Nanobody substitutions against an NrdH-like glutaredoxin

The site on this NrdH-like glutaredoxin posed a mixed chemical problem. Its loops offered serines and backbone groups that need hydrogen-bond partners once water is displaced, while nonpolar side chains and lysines lay close by. A binder had to cover greasy surface without stranding the polar groups beside it. Nothing here was made or tested, and all structures and binding effects are computed.

Target: MTTPITLWTKPNCVQCNAVKRRLVEGLTHQANLSPEQVKQDWQRLIELGRVQEFDLTEPEHADTLKYFKEVLGYSSAPVTEYKNSAVPDMNFPGYNPAEIDKMIERWKSDHEADAARS

Starting nanobody: EVQLVESGGGLVQPGGSLRLSCAASGFKFQYWYMSWVRQAPGKGLEWVSYIDEYGGTTNYADSVKGRFTISRDNSKNTLYLQMNSLRAEDTASYYCARHDQFDEDDVVWGQGTLVTVSS

Modelled complex:
Amino acid sequence: MTTPITLWTKPNCVQCNAVKRRLVEGLTHQANLSPEQVKQDWQRLIELGRVQEFDLTEPEHADTLKYFKEVLGYSSAPVTEYKNSAVPDMNFPGYNPAEIDKMIERWKSDHEADAARS
Amino acid sequence: EVQLVESGGGLVQPGGSLRLSCAASGFKFQYWYMSWVRQAPGKGLEWVSYIDEYGGTTNYADSVKGRFTISRDNSKNTLYLQMNSLRAEDTASYYCARHDQFDEDDVVWGQGTLVTVSS
């Protein structure tokens, strides 16, 4: 069982593709992917339960948007989030390569350690 | 409550330099995308530059590229614009602006600071 990394997006999100590229390349150990390959591998990661994507501006996510804006003070898309009950939640707004890499390493540690134990 | 206060404008000769500052208060500055916008006398607003919340991504209008540098210091809640090789056409009121990517109509402006480039 995997806990996905969540990408909270908006329509016309310019930084979303940069975040997706870095997530795809880091989670799959690839480099220099074309835009089409990133799109295909992003869908595959969704199907594997490793990532998920929601439009934060949809009405059903209004409470989440309110939390990001009013409690955390975030104002830029995407918001990238990883929740694991065994560790503090991770999230950050916008394109932050260091935070993306840190989240990928934490995800791998949580799921690859579990696989080694099974 | 939310406030943006620009400073550093003045009279400068062509080829000179100025550094503008924008002091921010009333919000978590480190999580906000910021920009500089200018308005020449009798003209419309012209976007100058923007910077992401981390300082890692910057962009410039073609008219200022190579001469102006946007930067920020999140520990001081301050946005900067270093302006070098100033020209007469850079004469304008310079405003800093705070942008909400989830509500593009929600832009907060400073009061502006006047830059005059004249011999």

Numbering is sequential along each chain and follows no antibody scheme. Every substitution was in the binder, and each mutant was built from and compared with the parent sequence, the best design up to that point.

1. The first mutant changed Y to S at position 31 and F to H at position 102. In CDR1, Y31 had lain against target G73, Y74 and P93, its backbone hydrogen-bonded to S75. In CDR3, F102 had nestled among target K10, L56, L65, K69 and S75 to A77. The mutant was predicted to perform worse than the parent sequence, and it had no reliable pose. Both substitutions probably gave up nonpolar contact.

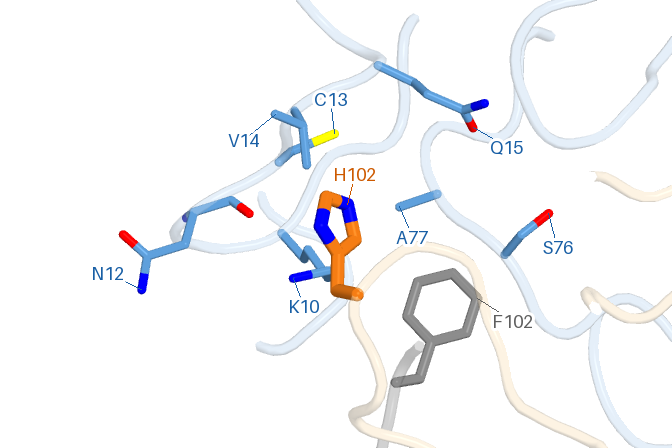
F to H at position 102, overlaid on the parent pose near target K10, S76 and A77, with the old side chain gray, the new one orange and target residues blue. In every panel, a dashed line is a polar contact in that particular model; only those that persist from model to model count as bonds in the text.

2. In CDR2, D became T at position 52 and E became R at position 53. D52 had grazed target Q15, and E53 had hydrogen-bonded to target S76. Modelled in complex, this was seemingly a weaker binder. Its placement was uncertain, but replacing two acids and adding a long cation may have upset the local polar pairing.

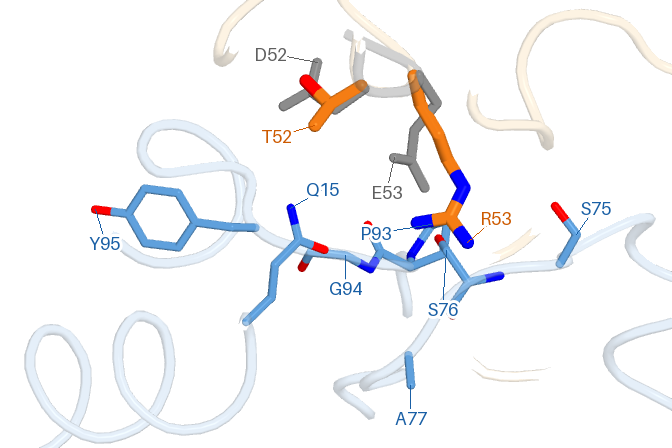
D to T at position 52 and E to R at position 53, overlaid on the parent pose near target Q15 and S76.

3. Here the substitutions were D to L at position 100 and F to H at position 102. D100 had formed a salt bridge with target K69, which also flanked the F102 ring. The predicted grip loosened, and no convincing complex emerged. Leucine cannot pair with lysine, and histidine is more polar than phenylalanine, so either could have been responsible.

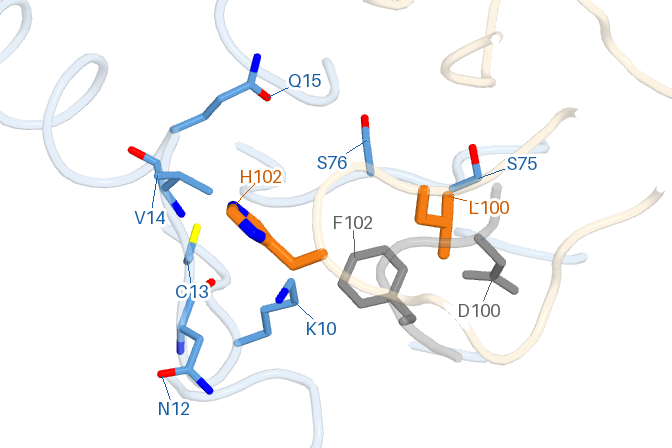
D to L at position 100 and F to H at position 102, overlaid on the parent pose near target K10, S75 and S76.

4. This mutant took K to W at position 28 and Y to T at position 54. K28 had hydrogen-bonded to the backbone of target V71. Y54 had bonded to the backbone of target P93 and rested on Y95 and N96. The computed binding call was a loss. With no dependable pose, I could only suspect the missing reach of lysine or tyrosine.

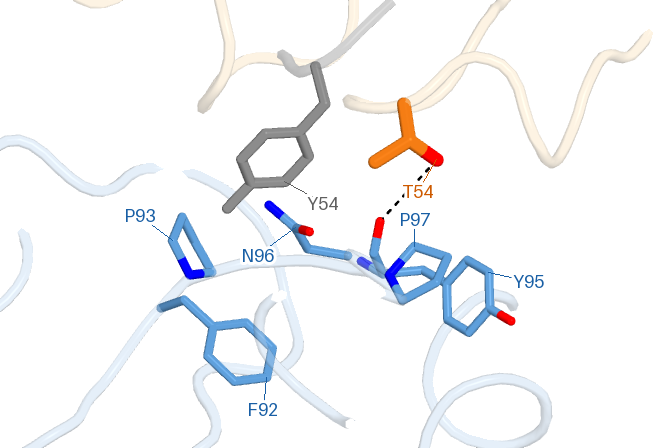
Y to T at position 54, beside target P93, Y95 and N96.

5. Next came E to F at position 53 and Y to L at position 54, replacing the hydrogen-bond partners of target S76 and P93. Honestly, the prediction looked like a step backward. The binding mode was unresolved, though neither new side chain can hydrogen-bond, which may have left target polar groups unsatisfied.

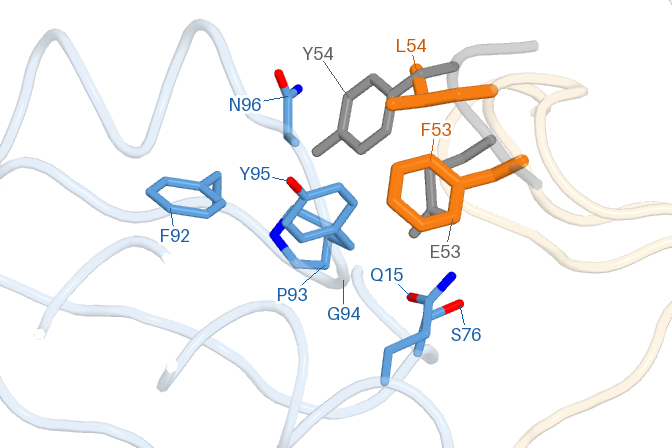
E to F at position 53 and Y to L at position 54, near target S76, P93 and Y95.

6. K became R at position 28, where lysine had reached the target V71 backbone, and F became L at position 102, beside target L56 and L65. This form was predicted to fare worse than the parent sequence and could not be placed with confidence. Charge and hydrophobicity were broadly conserved, so side-chain shape may have mattered.

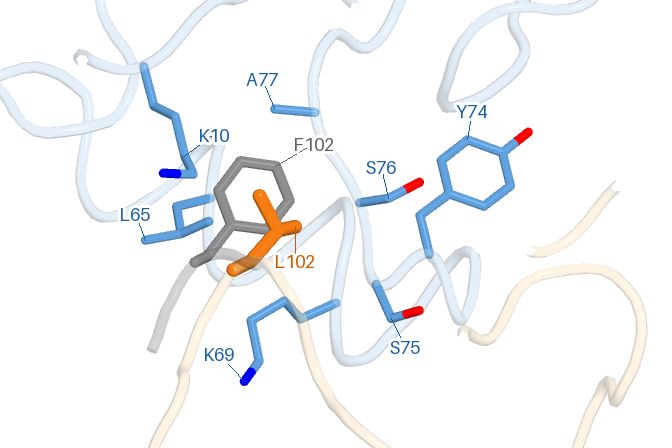
F to L at position 102, among target K10, L65 and K69.

7. The substitutions were Y to R at position 31 and E to N at position 53. The tyrosine had covered target G73, Y74 and P93, and the glutamate had bonded to target S76. The modelled mutant seemed a weaker binder, with no settled pose. Arginine may have suited that uncharged patch poorly, but the two effects were not separated.

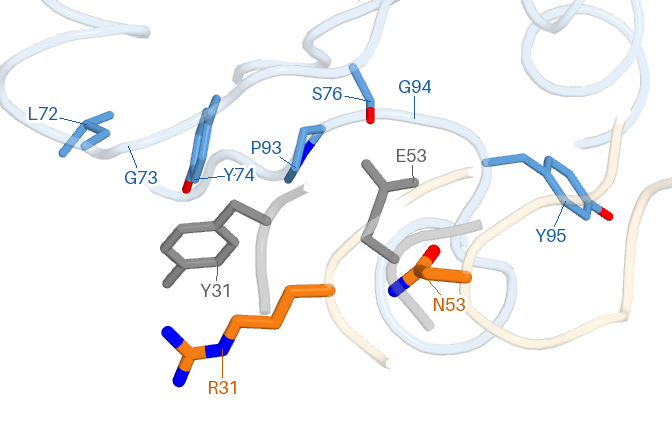
Y to R at position 31 and E to N at position 53, near target Y74, S76 and P93.

8. E to N at position 53, the partner of target S76, was now paired with T to Y at position 57, where threonine had made no steady contact. The predicted grip tightened, and this became the parent sequence. N53 lay against target S76 and G94 and bonded to the P93 backbone, a contact Y54 gave up. Y57 reached target V14. Binder Y33 gained a bond to the target A77 backbone, and D52 settled against Q15. Binder Y31 left target G73 and shifted its backbone bond from S75 to S76. Asparagine can donate to a backbone carbonyl as glutamate cannot, and the new ring covered nonpolar surface. Both plausibly helped, although N53 had not been enough alongside R31.

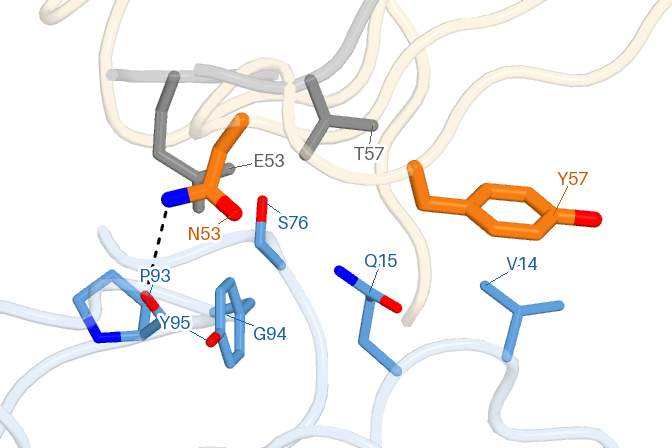
E to N at position 53 and T to Y at position 57, near target V14, S76 and P93.

9. This mutant changed Y to F at position 50, which had no steady target contact, and F to V at position 102, in the pocket by target L56 and L65. The computed call was a large loss, without a trustworthy pose. Valine probably underfilled the pocket, though an indirect effect of position 50 remained possible.

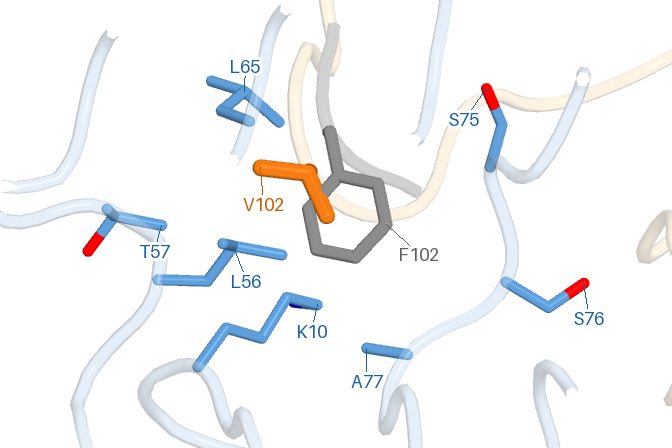
F to V at position 102, near target L56, L65 and A77.

10. Y became F at position 57 and D became G at position 100. Y57 had touched target V14, while D100 had paired with target K69 and leaned on S75. In the prediction this looked like a long step backward, and the pose was uncertain. Phenylalanine kept the ring, so I suspected the glycine more, since it removed a charge and could make CDR3 floppier.

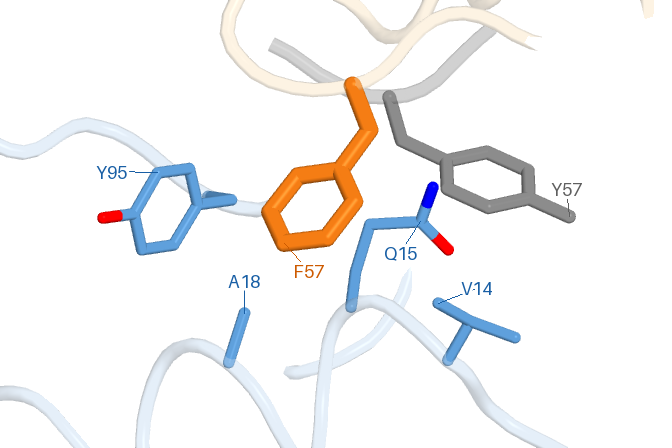
Y to F at position 57, beside target V14, Q15 and A18.

11. Y reverted to T at position 57, where the ring had met target V14, and D changed to Y at position 106, which had no steady contact. The mutant was predicted to perform far worse than the parent sequence. No clear pose formed. Threonine probably fell short of V14, but losing an acid from CDR3 could also have mattered.

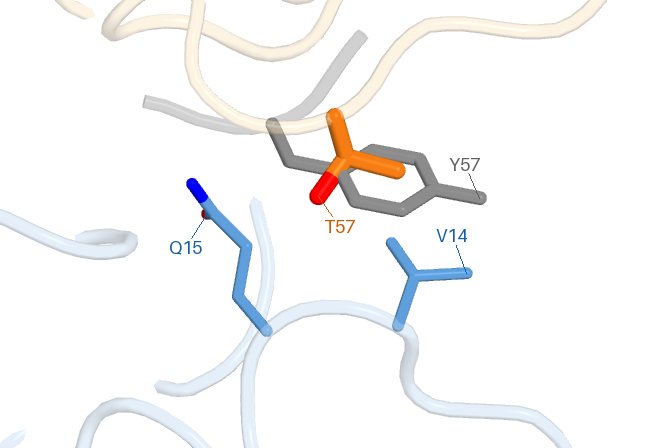
Y to T at position 57, near target V14 and Q15.

12. This mutant combined D to E at position 52, Y to V at position 54 and F to I at position 102. D52 had hydrogen-bonded to target Q15, Y54 had rested on target Y95 and P97, and F102 had occupied its pocket. It was seemingly a much weaker binder in the model, with no firm placement. Branched aliphatic groups may have been poor replacements for flat rings, and the longer acid may have overshot Q15.

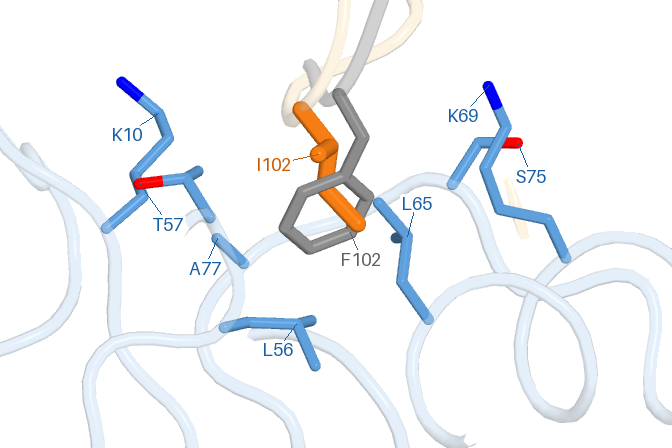
F to I at position 102, among target K10, L56 and L65.

13. Y went to H at position 50, still without a steady contact, and F to H at position 102, against target L56 and L65. The predicted grip loosened sharply, leaving no credible pose. Only position 102 had touched the target consistently, which pointed, without proof, to the cost of burying a polar ring beside leucines.

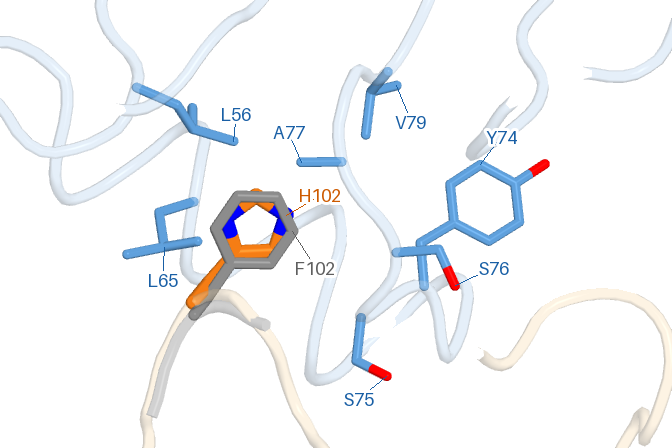
F to H at position 102, near target L56, L65 and V79.

14. The substitutions were Y to R at position 31, D to V at position 52 and D to E at position 100. Y31 had touched target Y74 and P93 and bonded through its backbone to S76, while the aspartates had engaged target Q15 and K69. The computed call was a heavy loss, and the pose was unreliable. Glutamate preserved the charge, but valine could not bond to Q15, and arginine again came under suspicion.

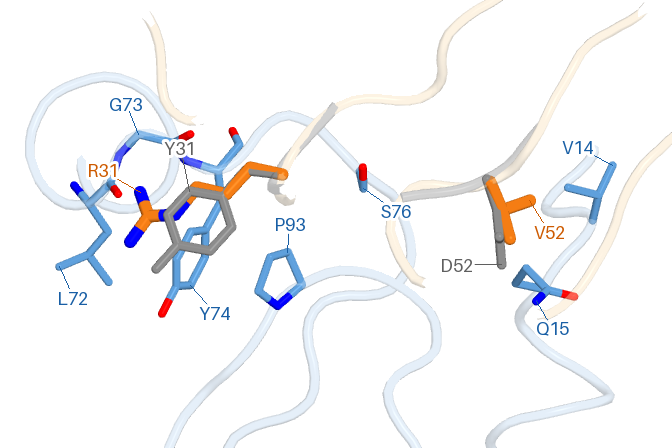
Y to R at position 31 and D to V at position 52, overlaid on the parent pose near target Q15, Y74 and P93.

15. Here N became G at position 53, G became K at position 56 and F became H at position 102. N53 had bonded to the target P93 backbone, G56 had brushed target Q15, and F102 had filled its pocket. Honestly, the prediction looked like a major setback. Without a dependable pose, I could not divide the blame among the lost amide, the added charge and the polar ring.

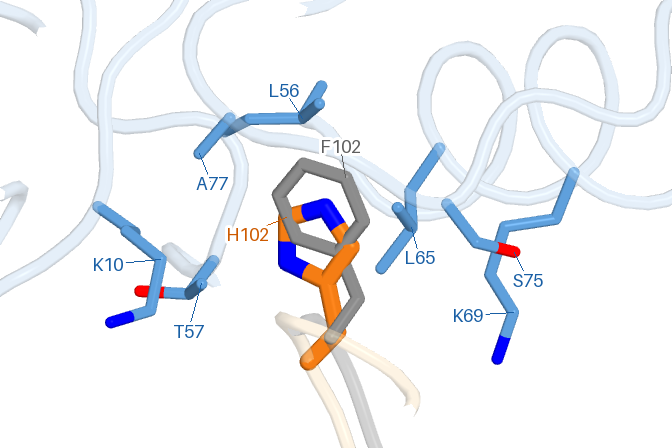
F to H at position 102, overlaid on the parent pose near target L56, L65 and K69.

16. This mutant changed Y to N at position 31, G to Y at position 56 and V to T at position 107. Y31 had lain on target Y74 and P93, G56 had only skimmed target Q15, and V107 had made no steady contact. It was predicted to perform far better and became the parent sequence. N31 kept the tyrosine's contacts, including the backbone bonds to S76, and also touched target G73 and bonded to its backbone. Y56 took over target Y95 and P97 from binder Y54, while T107 had no steady partner. Binder Y33 replaced D52 in bonding to target Q15, and K28 bonded to the target L72 backbone. The compact amide and added ring probably improved the fit, though neither was tried alone.

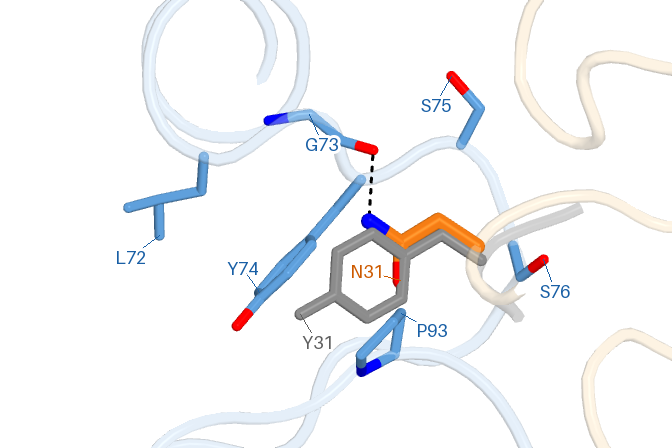
Y to N at position 31, beside target G73, Y74, S76 and P93.

17. N became T at position 31, Q became E at position 101 and D became Y at position 103. N31 had held target G73, Q101 had touched target S76 and A77 and paired backbones with S75, and D103 had grazed target K69. The modelled mutant seemed a far weaker binder. T31 kept the G73 hydrogen bond and added a backbone bond with S75, but no longer packed against G73. E101 traded A77 for target K10, and Y103 lay on target L65 and K69. Meanwhile binder Y57 lost V14 and F102 lost K10. These modest shifts did not explain so large a drop.

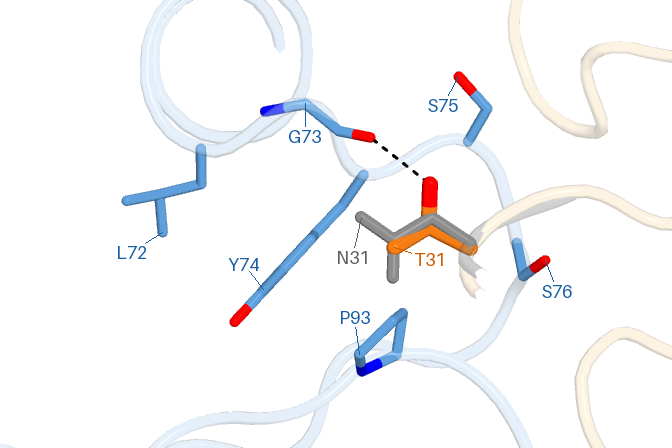
N to T at position 31, beside target G73, S75 and S76.

18. The substitutions were N to L at position 31, Y to D at position 57 and D to E at position 103. N31 had bonded to target G73, Y57 had spread over target V14, Q15, A18 and Y95, and D103 had scarcely met target K69. The predicted grip slackened greatly, and the pose was unresolved. Leucine lacks the bonding amide, and aspartate probably suited that largely nonpolar surface badly.

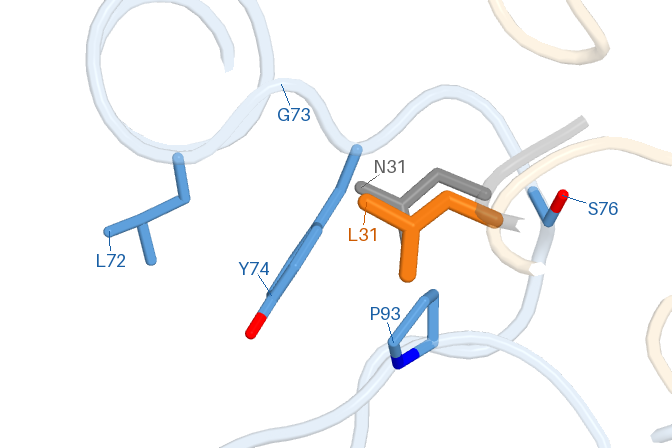
N to L at position 31, near target G73, Y74 and P93.

19. This mutant carried Y to L at position 54, Y to L at position 56 and D to L at position 100. Y54 had touched target N96, Y56 had covered target Y95 and P97, and D100 had paired with target K69. The computed call was a large loss, with no secure pose. Leucine's hydrophobicity apparently could not make up for the rings and the salt bridge together.

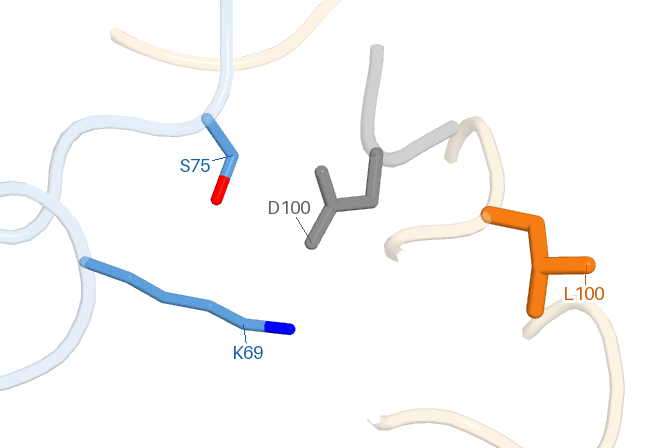
D to L at position 100, overlaid on the parent pose near target K69 and S75.

The best design was mutant 16, which carried N31, N53, Y56, Y57 and T107 in place of the starting residues. It was predicted to bind far better than the start, although its modelled interface was only moderately certain.

Final nanobody: EVQLVESGGGLVQPGGSLRLSCAASGFKFQNWYMSWVRQAPGKGLEWVSYIDNYGYYTNYADSVKGRFTISRDNSKNTLYLQMNSLRAEDTASYYCARHDQFDEDDTVWGQGTLVTVSS

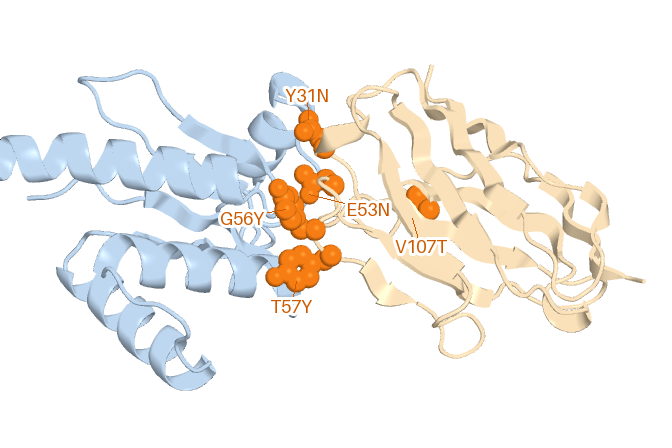
The whole final complex, with the target pale blue, the binder pale orange and side chains that differ from the start as orange spheres.

The predictions favored a binder that combined aromatic packing with well-placed hydrogen bonds. F102 sat in the pocket formed by target K10, L56, L65, V79 and S75 to A77, while the acids D100 and D106 paired with target K69. In CDR2, Y56 covered target Y95 and P97, Y57 covered V14, Q15, A18 and Y95, and Y54 touched N96. Asparagines at binder positions 31 and 53 bonded to the target backbone at G73 and P93. The backbones of N31 and Q101 paired with target S76 and S75, supported by binder W32 on S75, Y33 at Q15 and A77, and K28 at L72.

The predictions disfavored every mutant with histidine or an aliphatic residue at position 102, a replacement for D100 or Y54, arginine at position 31, or a small polar residue in place of Y57. Because substitutions always came in groups, these remain inferences about individual positions. On that evidence, I would keep the phenylalanine and the acids facing target K69, use compact amides against the target backbone, and put tyrosines over its nonpolar patches.